Designing a minibinder against a chagasin domain protein

The target is a proteinase inhibitor I42 chagasin domain-containing protein from Verrucomicrobiota.

Target sequence: MGIGCVTDGEGKGDGGFSMGSGGRSTVDSIRLFTSPTVLNFDNVPGPDGFSAKIYAIDHGSAKPVKIREGALEFALFETEAEEEPLQVWKFDSATLSRHMSSTRIGVAYNFQFRWAADKAPKKKAAIVALYRAPDGRVSRAVPVILALGP

Starting binder, the first template: MTVEEVLKLSESEKELIEEIEDPEGELKSKHYRVKDKNGKKYIVIIDKYKNLKEPIYFLFEAKEFNVN

The two are predicted to dock like this:
Amino acid sequence: MGIGCVTDGEGKGDGGFSMGSGGRSTVDSIRLFTSPTVLNFDNVPGPDGFSAKIYAIDHGSAKPVKIREGALEFALFETEAEEEPLQVWKFDSATLSRHMSSTRIGVAYNFQFRWAADKAPKKKAAIVALYRAPDGRVSRAVPVILALGP
Amino acid sequence: MTVEEVLKLSESEKELIEEIEDPEGELKSKHYRVKDKNGKKYIVIIDKYKNLKEPIYFLFEAKEFNVN
């Protein structure tokens, strides 16, 4: 077992921040980007999904960070006014590693989402993403609205 | 600024920052830094998925992250 190298000005039990675990990054907010249009992933007529990119923002970090704890949740709604989603996808931190890219602008998470045929939106595709921290805090990205195209 | 506008920029107005390929080869991604006529900085990301015919474009202002 190796020793943590640097003593830390962090000090043991350092309460320099409210996260409860010293030295770990926090996810203060997330930013959601999607493909500009809905996508067709198969040769069957009609769109069947979308692509999404998530950046997790830690205000103490220069660049988007890795999500080491908590989860991401995505919800597809027919419109921004609907209370019940058509479909939900959930990713815990272990699952998120499969979606991760390390880049010079920071860590990004990439997704391709396909809706079930019986859950396809008919008007719009409103995409909502949120981060759920281990302590129960929820950070919601600005929703993205996609037209279904012609 | 739109992706179409980015495609019309001169070489000096675009800077390739990075090319990334995931280990599985499913996604190839190119990141560019661009400026508009007013000097406002943007990041353009072009994602090419193996299972899609067309690339996916993302455009955002560089100040949204700590990127010059």

All structures and effects described here are computed predictions, not experimental measurements.

Step 1. The binder receives I56V/Y57H. I56 rests against target S35, and Y57 grazes target P36. The predicted result is essentially unchanged, and the template stays. V56 and H57 keep the same contacts, suggesting some tolerance at these positions.

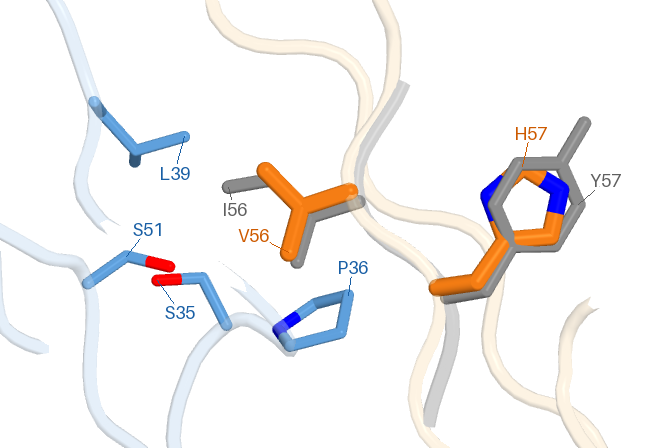
I56V/Y57H near target S35 and P36, with old side chains gray, new ones orange and target residues blue. Only one of the repeated predictions is pictured each time, with dashes for its possible hydrogen bonds; the discussion ignores those that don't recur across predictions.

Step 2. N51W/I56T replaces a hydrogen-bond partner of target Q112 and the residue against target S35. The pair is a predicted loss and is dropped. T56 still meets S35, but W51 only brushes target F41 and Q112. Binder Y49 picks up a bond to Q112, while binder L27 and H31 lose contacts. Tryptophan may suit this polar spot poorly, though threonine could share the blame.

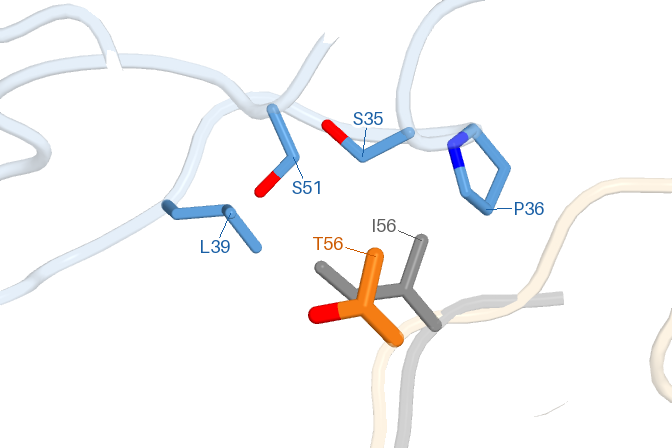
I56T near target S35, P36 and L39.

Step 3. In E18R/L52R, the outgoing glutamate lies against target T103 and R104 and hydrogen-bonds to the R104 backbone, while the leucine touches target F41. The variant is far inferior by the score, so the template stands. No reliable bound arrangement emerges. R18 may be repelled by R104, and R52 puts a charge where a nonpolar contact was.

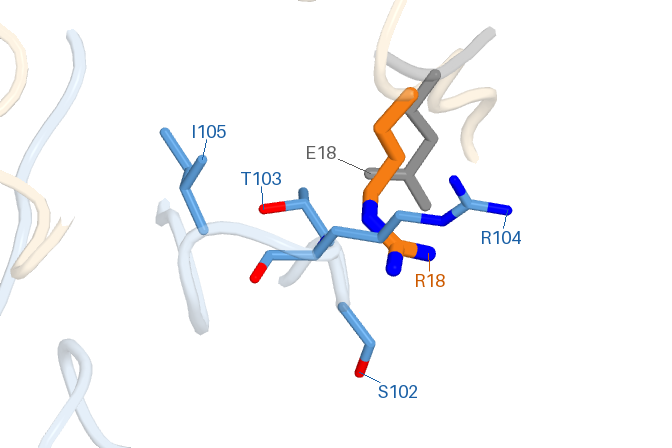
E18R overlaid on the template's pose, near target T103 and R104.

Step 4. F60H/E64R alters a ring contacting target F33 and I105 and an acid paired with target R31. A large predicted loss rules it out. The binder cannot be placed with confidence. Histidine is more polar than phenylalanine, and R64 would face a like charge, so either could be responsible.

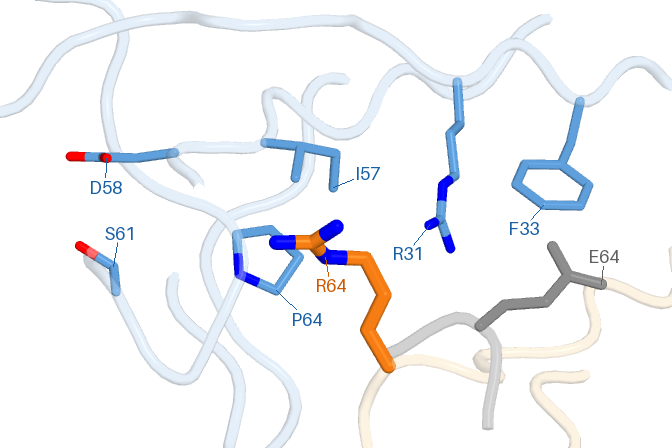
E64R overlaid on the template's pose, near target R31 and F33.

Step 5. Next is I45H/F58Y. Both original residues lie against target K53, and F58 also meets target F33 and T34. This is a poorer predicted binder and is not kept. Those contacts survive, and H45 and Y58 add hydrogen bonds to target Y55 and S51, respectively, although binder H31 leaves target I105. The new bonds may not repay the cost of taking polar groups out of water.

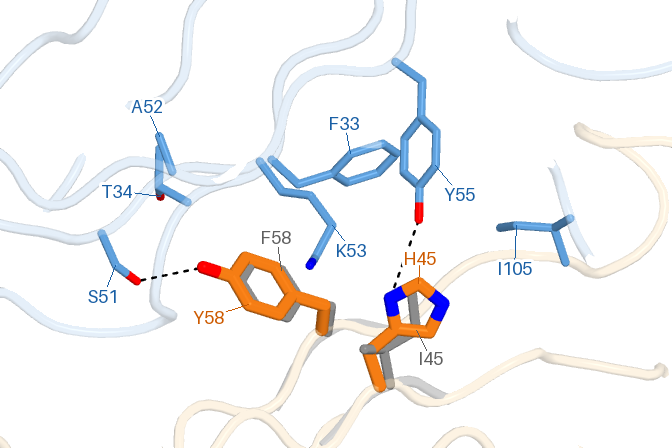
I45H/F58Y near target F33, S51, K53 and Y55.

Step 6. Y57E/F60Y changes the light contact with target P36 and the ring against target F33 and I105. The score falls steeply, and the template is retained. The model finds no dependable placement. A hydroxyl at 60 may fit its nonpolar surroundings badly, but the new charge at 57 is also a candidate.

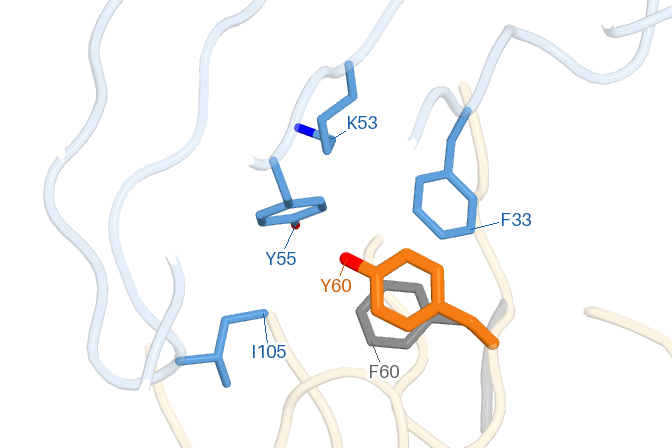
F60Y overlaid on the template's pose, near target F33, Y55 and I105.

Step 7. E18A/F58Y takes the acid from beside target R104 and modifies the ring against target F33, T34 and K53. The variant is a much poorer predicted binder and is discarded. Its position on the target is uncertain. Since Y58 allowed a defined complex in step 5, suspicion falls on alanine, which cannot form the glutamate's side-chain bond.

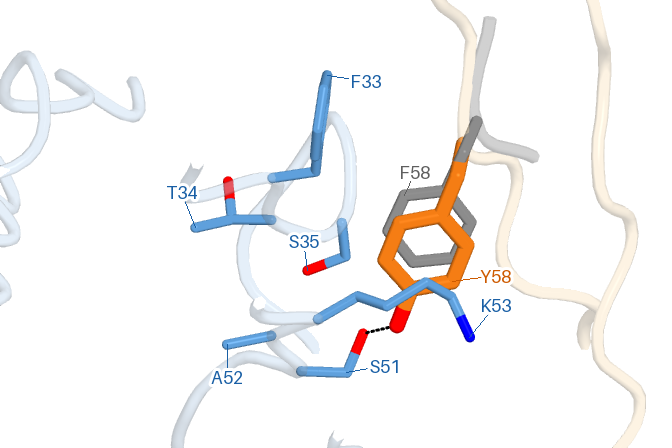
F58Y near target F33, T34 and K53.

Step 8. E18I/F60H revisits the partner of target R104 and the ring touching target F33 and I105. The predicted loss is large, and neither mutation is kept. No trustworthy complex is obtained. Losing a hydrogen-bond acceptor at 18 and adding polarity at 60 are both plausible causes.

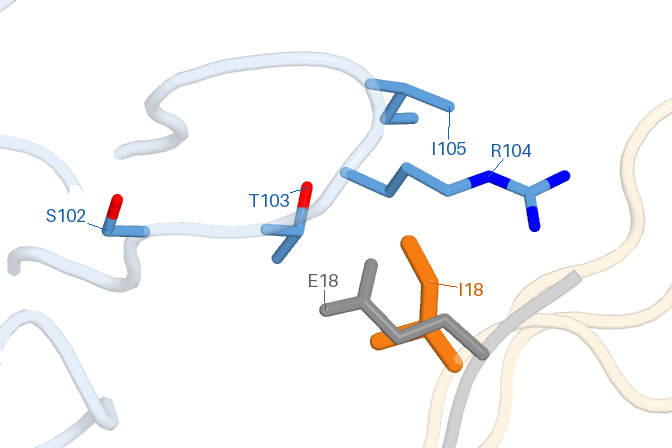
E18I near target T103, R104 and I105.

Step 9. L52A/N66D involves the leucine against target F41 and the asparagine bonded to the backbone of target A62. It is inferior by the score and is set aside. A52 has no lasting contact, and D66 only skims A62. Alanine is probably too short, and aspartate lacks the amide group that could donate a bond to a backbone carbonyl.

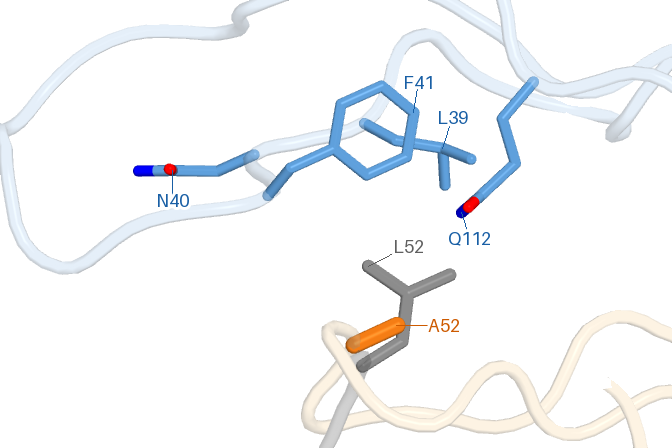
L52A near target F41 and Q112.

Step 10. Before E64Y/F65E, E64 pairs with target R31, and F65 nestles among target R31, F33, Y55, I57 and P64. The mutations bring a heavy predicted loss and are rejected. The binding geometry is unresolved, plausibly because the salt bridge is removed while a charge enters a largely hydrophobic patch.

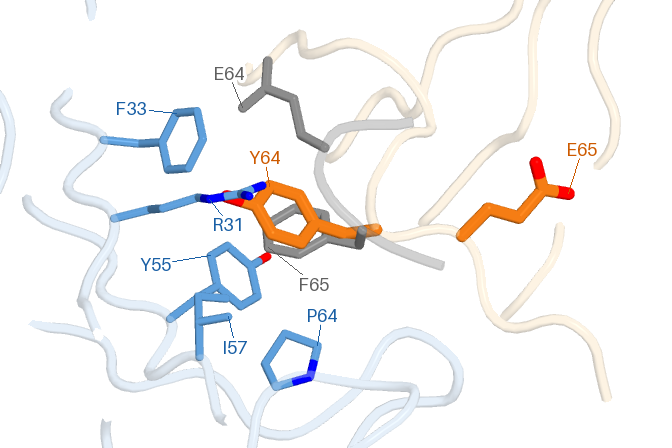
E64Y/F65E overlaid on the template's pose, near target R31, F33, Y55 and P64.

Step 11. E18G/I20E changes two residues of the binder's first strand. Both touch target T103, and E18 also bonds to the target R104 backbone. The design is far inferior by the score, leaving the template as it was. G18 hardly reaches R104, and E20 makes only faint contact with target S101 to T103. An acid two positions along apparently cannot replace the lost interactions, and glycine may also loosen the strand.

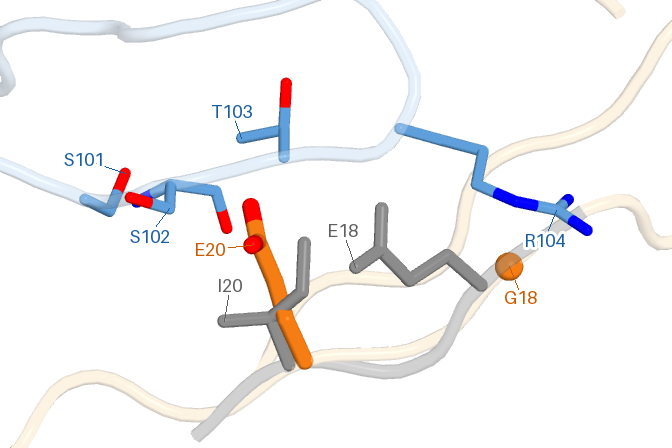
E18G/I20E near target S101, T103 and R104.

Step 12. I20V/S29E shortens the residue against target T103 and replaces a serine with no persistent target contact. The result is a predicted gain and becomes the template. V20 still meets T103, while E29 forms a salt bridge with target K53 and hydrogen bonds to target S101 and N110. Binder F60 loses touch with target I105. The new charge pair is the likeliest benefit, although neither mutation is tested alone.

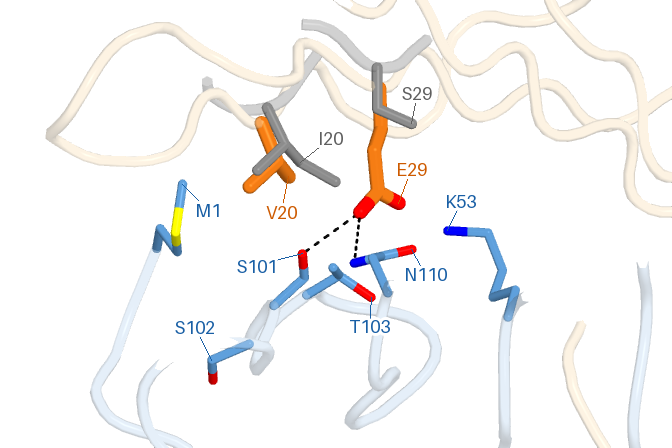
I20V/S29E near target K53, S101, T103 and N110.

Step 13. E18D/F60L shortens the acid beside target T103 and R104 and replaces the ring that now touches only target F33. This is a better predicted binder, and both mutations join the template. D18 gives up T103 but keeps the R104 contact and backbone bond. L60 meets target F33 and Y55. Binder I43 gains contact with target I105 as binder V67 loses it, and E29 sheds its bonds to S101 and N110. Preserving an acid at 18 and a nonpolar group at 60 may allow a closer fit, but their contributions cannot be separated.

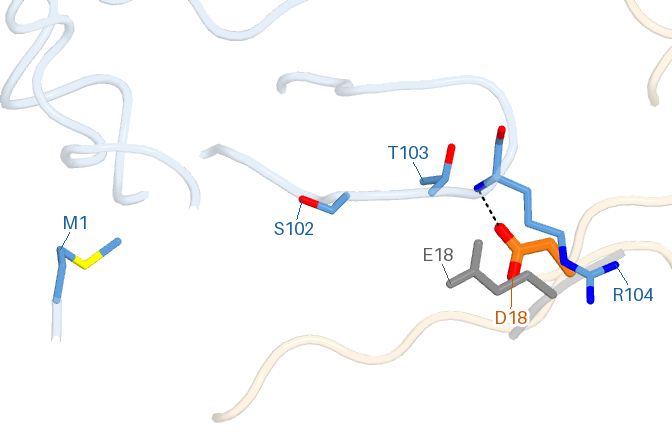
E18D near target T103 and R104.

Step 14. F58W/F65Q acts on the rings against target F33, T34 and K53 (F58) and target F33, Y55 and P64 (F65). A large predicted loss follows, so the template holds. W58 keeps its partners, but Q65 leaves the patch and only grazes target I105. Binder I43 and I45 also lose contacts. Removing the ring at 65 probably matters most, in line with step 10, though the bulkier W58 may disturb its neighbours.

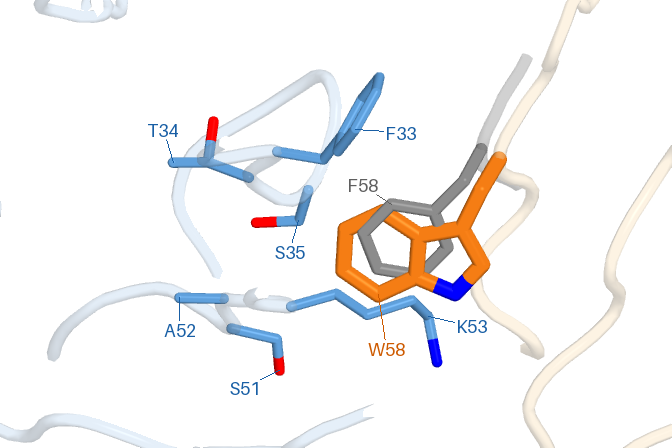
F58W near target F33, T34 and K53.

Step 15. L27H/E64S replaces the leucine against target N110 and the acid paired with target R31. The variant is much inferior by the score and is not adopted. Both new residues make only marginal contact with those partners, and target I105 trades binder I43 for V67. Loss of the salt bridge is a likely cause, since every variant without E64 fares badly, though each carries a second mutation.

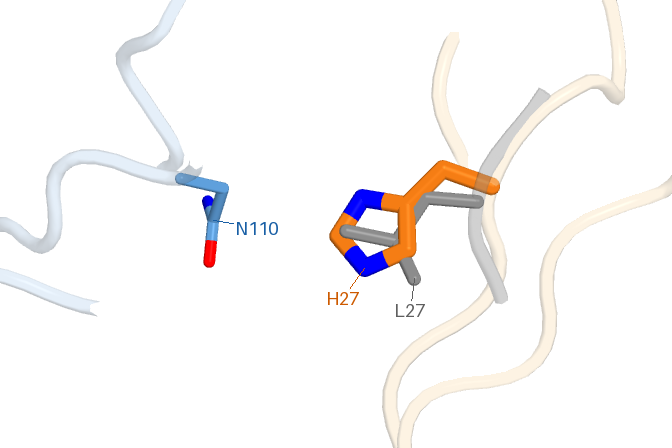
L27H near target N110.

Step 16. D18R/L52Y changes the acid bonded to the target R104 backbone and the leucine on target F41. The predicted loss is severe, and the template remains. No convincing bound structure is found. As in step 3, arginine beside R104 is a plausible cause, and tyrosine may also fit poorly at 52.

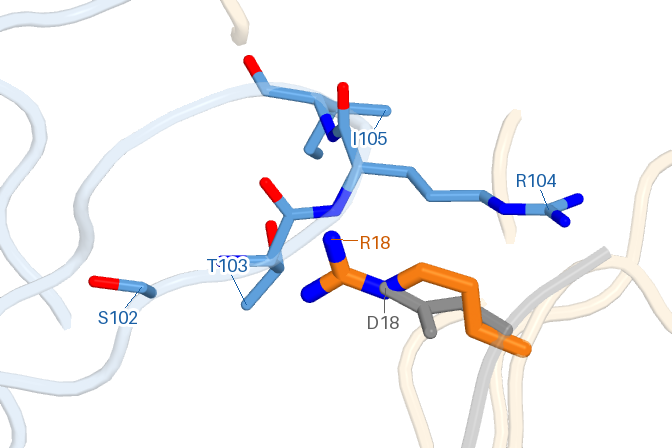
D18R overlaid on the template's pose, near target T103 and R104.

The best design is the template from step 13, carrying E18D/I20V/S29E/F60L. It is a far better predicted binder than the start, with a confidently modelled interface.

Final sequence: MTVEEVLKLSESEKELIDEVEDPEGELKEKHYRVKDKNGKKYIVIIDKYKNLKEPIYFLLEAKEFNVN

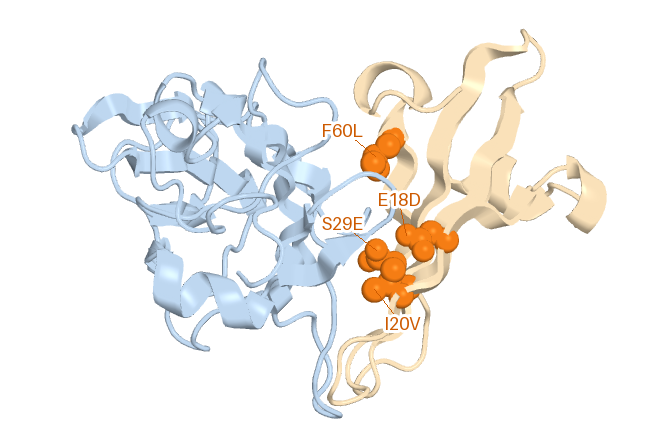
The final complex, with the target pale blue, the binder pale orange and the side chains that differ from the start as orange spheres.

The predictions favor a binder that covers the target's hydrophobic patch and places acids beside its basic residues. Because mutations come in pairs, each positional preference is an inference. Around target F33, Y55 and P64, the favored binder residues are phenylalanine at 58 and 65 and leucine at 60. Binder L52 covers target F41, while L27 and V20 supply nonpolar contacts with target N110 and T103.

The favored acids are binder D18 at target R104, E29 and D47 at target K53, and E64 at target R31. Binder I17 adds a backbone bond to R104, and asparagines at 51 and 66 bond to target Q112 and the target A62 backbone. The predictions argue against removing or reversing the charge at binder positions 18 and 64, putting polar groups at 58, 60 or 65, and replacing L52 with a short, charged or bulky polar residue.